# Refining a minibinder against YodB

The starting design is a 94-residue helical minibinder that sits against YodB, from Actinomycetes, with three of its helices making contact. The structures described here, like every change in binding, come from computation rather than measurement.

Target sequence: MTIQRPRPGAADGADDRGRPSTTLVSTTQKASDGHPIEACPSFVAAMSIIGQRWSGLIIQALAKGCASFTDISHFAENLSDASLSRRLKQLESEGLIIRTVSQERPVKVRYDLTDAGRALAPVLNDITDWGERFVRHGDVTPPTRRSHRS

Starting design: GEEELRELKEELIDAFYEALASLYSDEPGYYADKFLDLLEEAAKKMPEREEMKELLKERLDKFAEDYAKEAPDYEDDEEAKEFFKRIRERLDKL

Computed backbone of the complex, before any changes:
């Protein structure tokens, strides 16, 4: 499916792309307060974290009291152990969880949310509410899941 | 008893998955070896050591298969392939 952007041209104000404008205007649109209309850097950064597959589900598992690898694995039945291991390490490096390995026998490994990770719980709840309202009722169709080989 | 065996199995499983998770660390071999040493200590106490060894090998193979499917550069990741081979060799010696 090909979606064409509107062509630059004699749109709005009858400006012609073949004729230079004597008024130089930034190609970046600006909001009414003079700031550029562009992606908020904080939002882009947050989405690079929470938009990763499985991150939200793992954080929910920990918020609900899961603490071990096995707890989280059982909570997220379709999450492979490789993906869980990778995402837990990434969440730790991002500062959203803390991994604790006991100093004494028996060795126990547990995962806990940081303050930043706990702050995501209400955000994820709002995402869940949105999904219940619009995806479950068929207003929005989630993408078809596919395995792609490269 | 039963409680102690369950805790030992949990300790062994935790060490196993921490060794695998070391793949995503800044020193995969170093951290994997540390957790595999702990796994070996726990395995020595297991009354069903051969059965546990085979279970861990099956989980290793599954983990590696899933890693390959989900890694964007799987075909070029010789370090991951060598890492999985190293862990399998350690499991063979349990």
């Amino acid at each position: 499916m090909t979606i064409q952007r509107p062509r630059p041209g004699a749109a709005d104000g009858a400006d012609d792309r073949g004729r230079p404008s004597t008024t130089l205007v930034s190609t970046t649109q600006k909001a009414s307060d003079g700031h550029p209309i562009e992606a908020c850097p904080s939002f882009v950064a947050a989405m690079s974290i929470i938009g990763q597959r499985w991150s939200g589900l793992i954080i929910q598992a920990l918020a609900k009291g899961c603490a071990s690898f096995t707890d989280i694995s059982h909570f997220a039945e379709n999450l492979s152990d490789a993906s869980l291991s990778r995402r837990l390490k990434q969440l730790e490096s991002e500062g959203l969880i803390i991994r604790t390995v006991s100093q004494e026998r028996p060795v126990k490994v547990r995962y806990d949310l940081t303050d930043a990770g706990r702050a995501l719980a209400p955000v994820l709840n709002d995402i869940t509410d949105w999904g219940e309202r619009f995806v479950r009722h068929g207003d929005v169709t989630p993408p078809t899941r596919r395995s792609h080989r490269s | 008893g039963e409680e102690e065996l369950r805790e030992l199995k949990e300790e062994l499983i935790d060490a196993f998955y921490e060794a695998l998770a070391s793949l995503y660390s800044d020193e995969p071999g170093y951290y994997a070896d540390k957790f595999l040493d702990l796994l070996e200590e726990a395995a020595k106490k297991m009354p069903e050591r051969e059965e546990m060894k085979e279970l861990l090998k099956e989980r290793l193979d599954k983990f590696a298969e899933d890693y390959a499917k989900e890694a964007p550069d799987y075909e070029d990741d010789e370090e991951a392939k060598e890492f999985f081979k190293r862990i399998r060799e350690r499991l063979d010696k349990l």

On the binder's first helix, E11 meets the target's P106 and V107 in a loop, while E18 reaches R99 and Y111 on the target's strands. Binder Y17 lies against target F69 and D81, and binder Y24 against target S85, R86 and K89. From the second helix, L38 touches the target's V107. From the third, F63, D66 and E70 face the target between S80 and R86.

Each step makes substitutions in the best binder so far, called the reference, and is compared with it.

## Step 1: E10W and F63L

Do E10W and F63L weaken predicted binding? Yes, greatly, and the variant cannot be placed reliably on the target. Binder E10 has no lasting contact in the reference, whereas F63, on the third helix, covers the target's D81, A82 and S85. Leucine may be too small to replace that ring, though the bulky new tryptophan could also contribute.

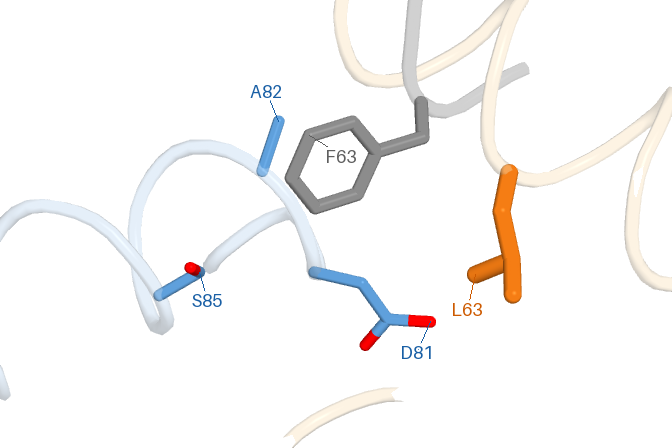
F63L beside target D81, A82 and S85, with the old side chain gray, the new one orange and the target's residues blue. Only one of the repeated predictions is pictured each time, with dashes for its possible hydrogen bonds; some don't hold up in repeat predictions, and the text doesn't count them.

## Step 2: Y24F and D33N

After Y24F and D33N, does predicted binding go down? No, it goes up, and this variant becomes the reference. Removing the hydroxyl at binder position 24 costs a hydrogen bond to the backbone of target A82, but the ring still rests on target S85, R86 and K89. Arginine and lysine have long carbon stems that can accommodate a nonpolar ring. Position 33, on the second helix, stays off the interface, while nearby F35 gains contact with target R99. Neither substitution can be credited alone.

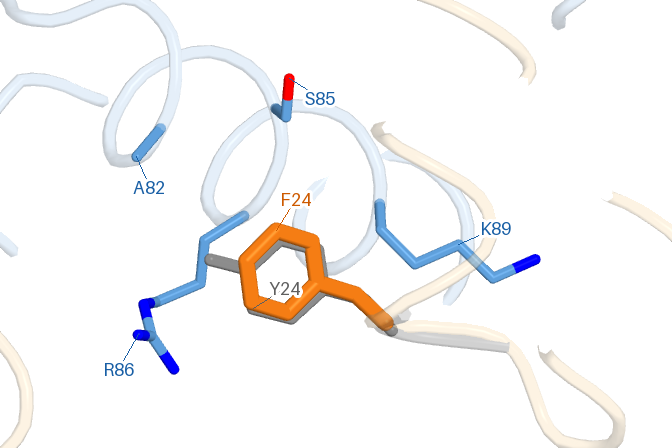
Y24F with target A82, S85, R86 and K89.

## Step 3: E11F, F24W, F35D and D66H

Are E11F, F24W, F35D and D66H predicted to hurt or help? They hurt badly, leaving no dependable binding position. All four alter contacts: binder E11 with target P106, F24 with the helix around target R86, F35 with target R99 and V101, and D66 with target S80. Larger rings may crowd the interface, and aspartate cannot cover a valine as phenylalanine does, but these effects cannot be separated.

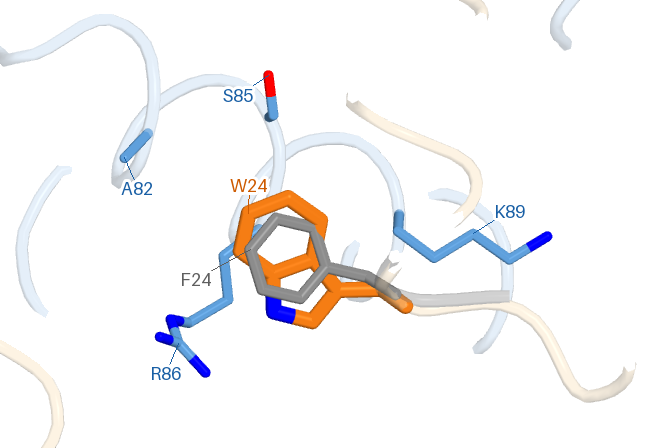
F24W, drawn on the reference's pose, with target A82, S85, R86 and K89.

## Step 4: F16L, E18Q, L38E and E70D

What is the computed verdict on F16L, E18Q, L38E and E70D: help, hindrance or neither? A hindrance. At binder position 18, glutamine hydrogen-bonds to target R99 and Y111 but lacks the charge for glutamate's salt bridge with R99. Binder E38 makes a new salt bridge with target R105 and still touches V107, and binder D70 preserves the hydrogen bonds to target S80 and S83. Position 16 makes no lasting contact, and binder F35 leaves target R99. The lost charge pair is a plausible cause, though an unproven one.

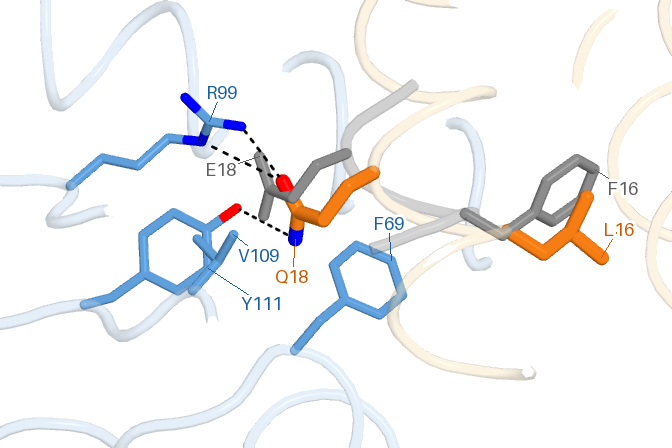
E18Q and F16L with target F69, R99, V109 and Y111.

## Step 5: Y17F and E70H

Do Y17F and E70H weaken the modelled binding? Yes, severely, and the complex becomes uncertain. Phenylalanine lacks the hydroxyl with which binder Y17 hydrogen-bonds to target D81. Histidine replaces the carboxylate that links the binder's third helix to target S80 and S83. Disturbing both polar attachments to this short stretch may be too much at once.

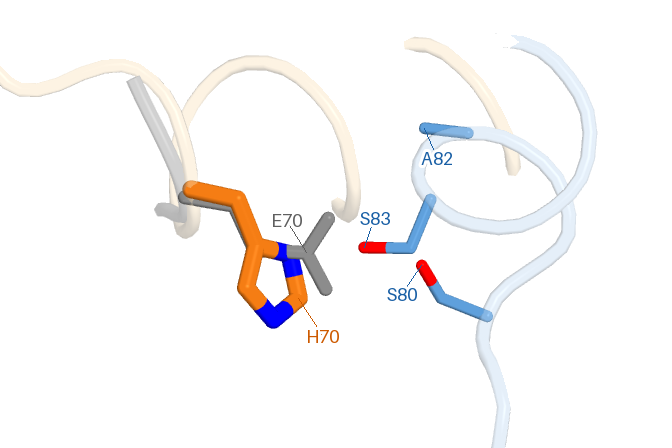
E70H, drawn on the reference's pose, with target S80, A82 and S83.

## Step 6: F24Q and D66Y

With F24Q and D66Y, does expected binding fall? Yes, steeply, and no trustworthy arrangement emerges. Glutamine takes away the flat ring that binder F24 lays against target S85, R86 and K89. Tyrosine adds bulk where the small D66 meets target S80. Either could spoil the fit.

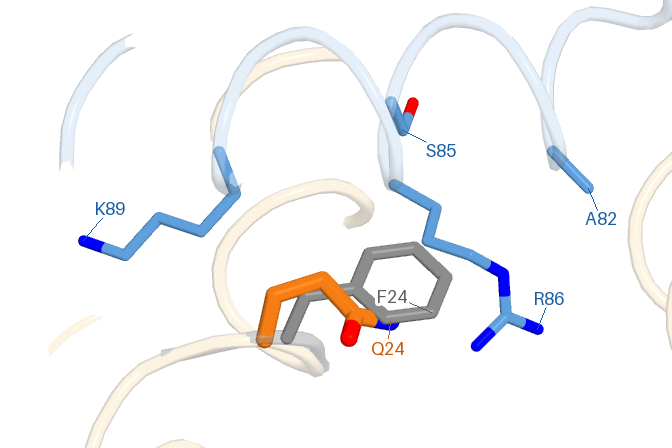
F24Q, drawn on the reference's pose, with target A82, S85, R86 and K89.

## Step 7: E18M and F63V

In the model, do E18M and F63V hurt or help? They hurt greatly, and the binder's placement is no longer clear. Methionine cannot reproduce binder E18's salt bridge to target R99 or its hydrogen bond to Y111. Valine offers much less surface than F63 to target D81, A82 and S85. Both attachments probably suffer.

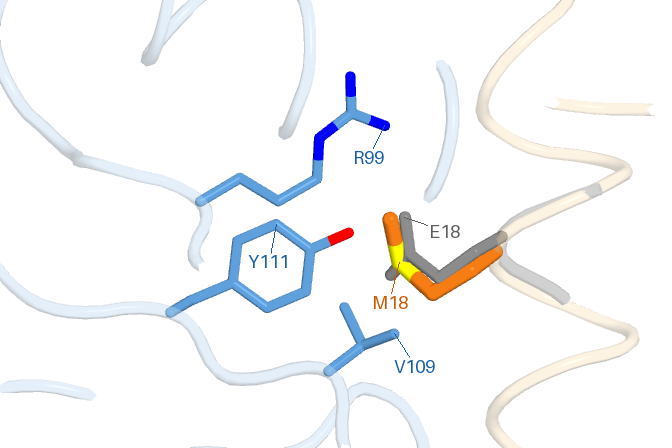
E18M with target R99, V109 and Y111.

## Step 8: E18H and F35Y

Are E18H and F35Y a predicted help, a hindrance or neither? A major hindrance, with no reliable complex. Histidine removes the negative charge facing target R99, while tyrosine adds a hydroxyl to the binder ring lying on target R99 and V101. The charge loss seems the likelier cause, since the other replacements of E18 also accompany setbacks.

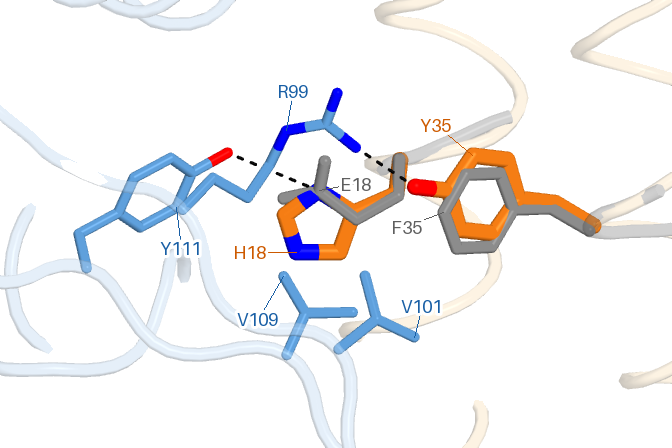
E18H and F35Y with target R99, V101, V109 and Y111.

## Step 9: E11K and E18P

Do E11K and E18P weaken predicted binding? Yes, sharply, and the model cannot settle on a placement. Proline removes the partner of target R99 and tends to disrupt a helix. Lysine puts a positive charge by target P106, in a loop already carrying R105 and K108, so repulsion may add to the loss.

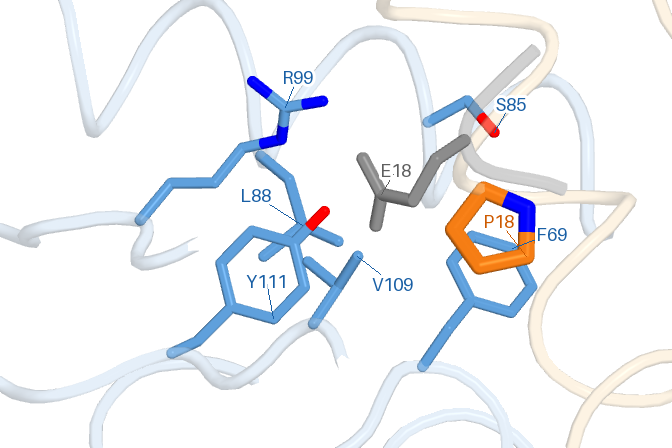
E18P, drawn on the reference's pose, with target F69, S85, L88, R99, V109 and Y111.

## Step 10: F24W and E70K

Does computed binding drop after F24W and E70K? Yes, a long way, and how the proteins meet is left uncertain. Tryptophan may be too large for binder F24's seat on target S85, R86 and K89. Lysine reverses the charge of binder E70, which accepts hydrogen bonds from target S80 and S83 near the positive R86.

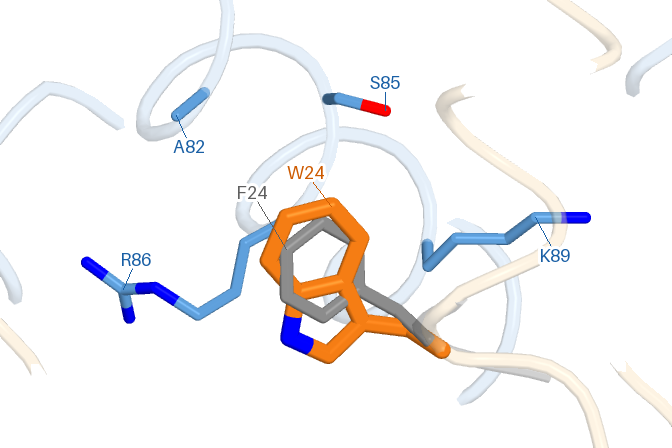
F24W with target A82, S85, R86 and K89.

## Step 11: A21G and L23I

Should A21G and L23I be expected to hurt or help? They help, and both pass into the reference. Binder A21, on the first helix, presses against target S85, whereas glycine only grazes S85 and K89. Position 23 has no lasting target contact before or after, and binder F35 loses its contact with target R99. Removing a methyl group might ease a tight fit, but the contacts do not establish why the pair helps.

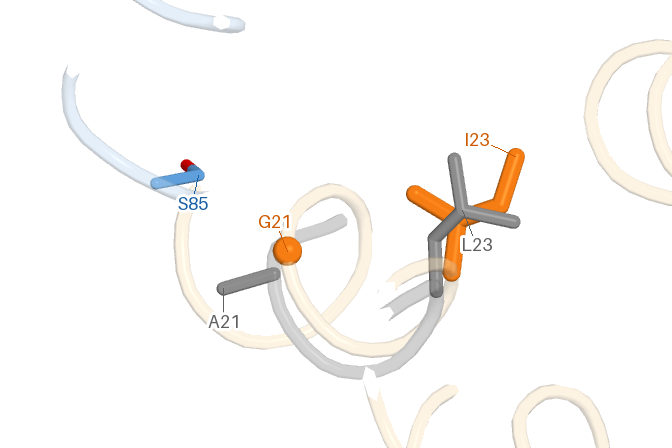
A21G and L23I with target S85.

## Step 12: E70G

What does the model make of E70G: help, hindrance or neither? A hindrance. The hydrogen bonds from binder position 70 to target S80 and S83 disappear, leaving only a faint contact with R86. Because this substitution comes alone, it is direct evidence that glutamate is useful here, probably through those bonds, although glycine may also loosen the helix.

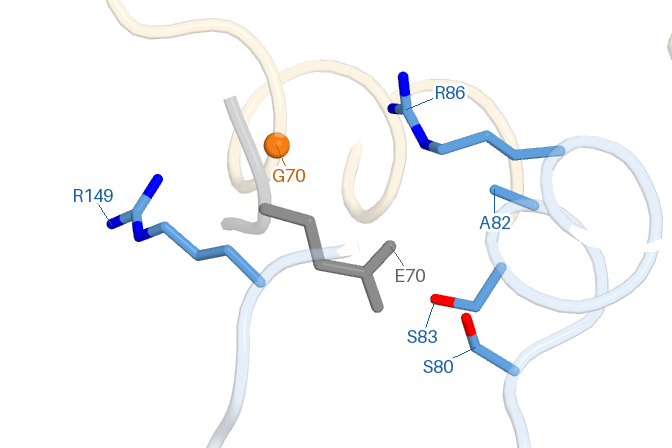
E70G with target S80, A82, S83, R86 and R149.

## Step 13: K34M

Does K34M weaken predicted binding? No, binding looks about the same, and the reference keeps its lysine. Neither side chain at this position on the binder's second helix holds a contact with the target, which fits the lack of effect.

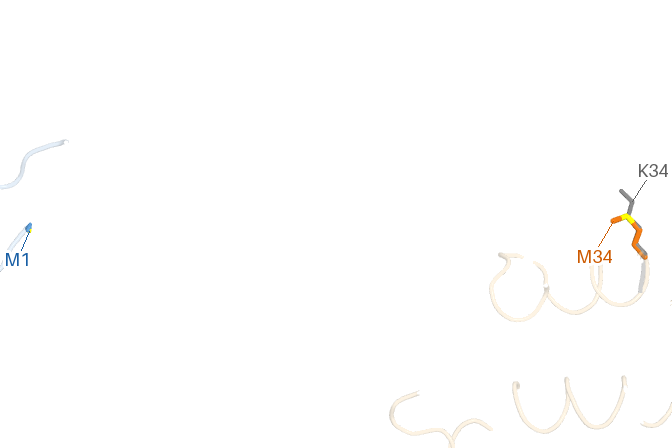
K34M with target M1.

## Step 14: G21A and A68E

Following G21A and A68E, does modelled binding go down? Yes, it does. The restored alanine at binder position 21 only brushes target S85, and position 68, on the third helix, makes no lasting contact either way. Together with step 11, this suggests a preference for glycine at 21, but each comparison includes a second substitution.

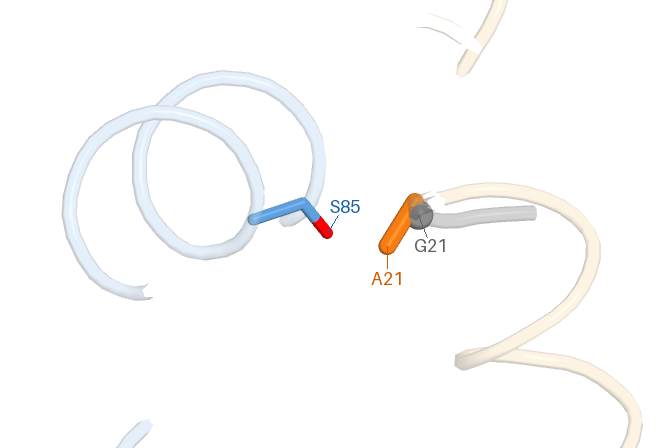
G21A with target S85.

## Step 15: Y17W

Is Y17W predicted to hurt or help? Neither, so tyrosine stays. Tryptophan still lies against target F69 and D81 but loses the hydrogen bond to D81. Elsewhere, binder D14 gains contact with target V109, including a backbone hydrogen bond, and binder R59 forms a salt bridge with target D81. These may compensate, or the tyrosine's hydrogen bond may matter little.

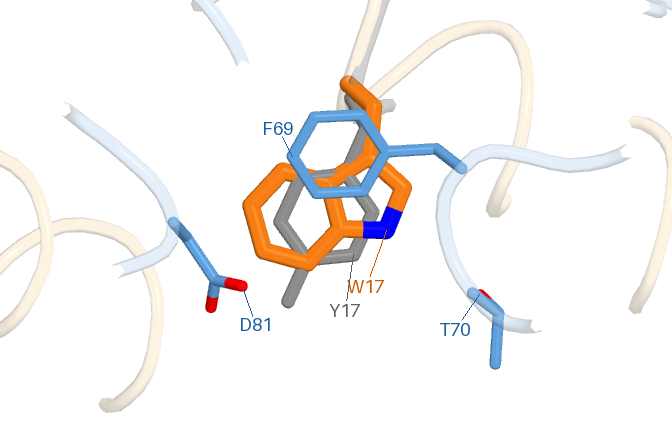
Y17W with target F69, T70 and D81.

## Step 16: E11I

Is E11I a help, a hindrance or neither for computed binding? A help, giving a new reference. Glutamate at binder position 11 touches target P106 and V107 and hydrogen-bonds to the V107 backbone. Isoleucine gives up that bond and nestles against P106 and K108, while binder L8 also comes onto P106. A compact nonpolar side chain appears to suit the proline ring and the lysine's carbon stem.

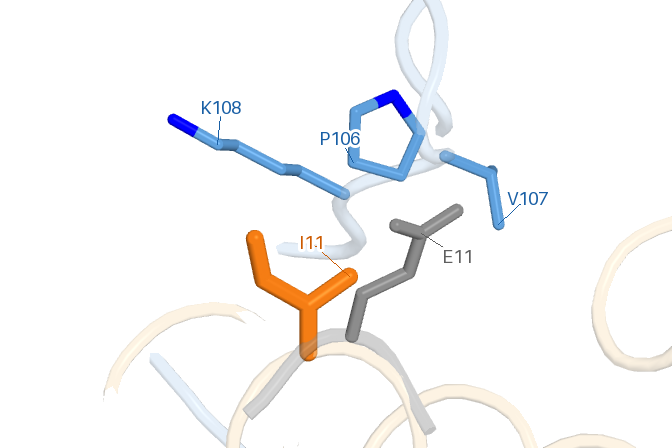
E11I with target P106, V107 and K108.

## Step 17: E10N, A15L, L38Y and Y74E

Do E10N, A15L, L38Y and Y74E weaken predicted binding? No, they strengthen it, and all four join the reference. Binder A15 scarcely reaches target V107, but the longer leucine sits firmly against it. Tyrosine at binder position 38 keeps the contact with V107, though not the one with target R105. Positions 10 and 74 stay off the interface, and binder L8 leaves target P106. Better coverage of the valine is a reasonable explanation, but no substitution is tested alone.

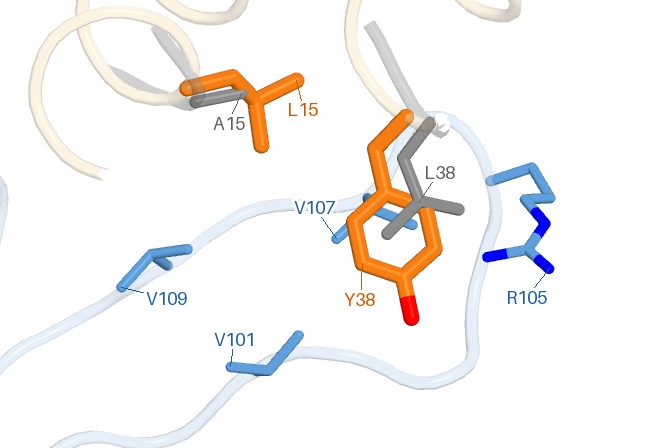
L38Y and A15L with target V101, R105, V107 and V109.

## Step 18: L15I and F35V

After L15I and F35V, does expected binding decline? Yes, it declines, and the reference stands. Isoleucine at binder position 15 still meets target V107, but valine at 35 loses the ring's contact with target V101. Binder E18 also loses its hydrogen bond to target Y111, while E18 and binder Y31 make new contacts with target R99. Uncovering V101 may explain the decline, although isoleucine could share responsibility.

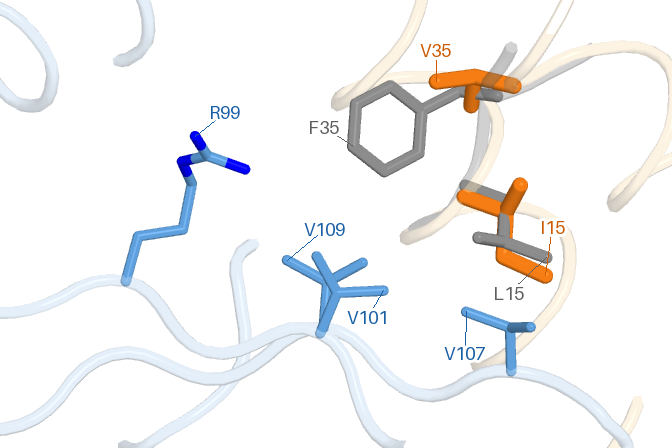
L15I and F35V with target R99, V101, V107 and V109.

## What YodB wants from a binder

The best design is the one from step 17, predicted to bind far better than the start and with a confidently modelled interface. It carries E10N, E11I, A15L, A21G, L23I, Y24F, D33N, L38Y and Y74E.

Final design: GEEELRELKNILIDLFYEALGSIFSDEPGYYANKFLDYLEEAAKKMPEREEMKELLKERLDKFAEDYAKEAPDEEDDEEAKEFFKRIRERLDKL

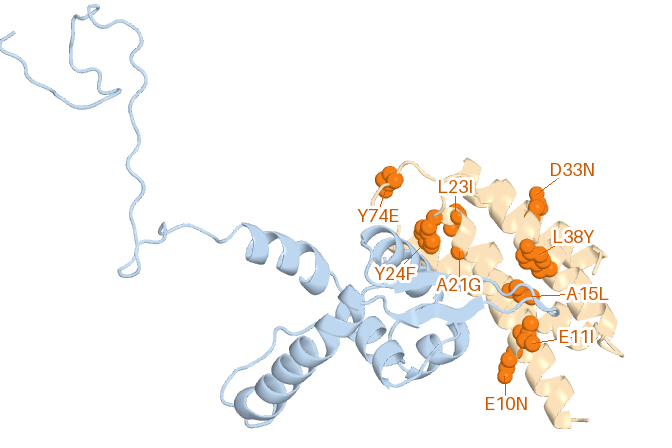
The final complex, with the target pale blue, the binder pale orange and side chains that differ from the start as orange spheres.

Along the target's P106 to K108 loop and nearby V101, the predictions favor nonpolar cover: isoleucine at binder position 11, leucine at 15 and aromatic rings at 35 and 38. Only the isoleucine's benefit is shown in isolation. On the target's helices, they favor phenylalanine at binder positions 24 and 63, tyrosine or tryptophan at 17, and possibly glycine at 21.

They also favor two acidic anchors, binder E18 against target R99 and Y111, and binder E70 against target S80 and S83. In the final model, binder D14 adds hydrogen bonds to target T70, binder E41 pairs with target R105, and binder D66 rests against target S80.

The predictions argue against removing either anchor's charge, shrinking F35 or F63, replacing F24 with tryptophan or glutamine, or putting a ring at 66. Apart from E70G, these warnings come from combined substitutions, so each is less certain on its own.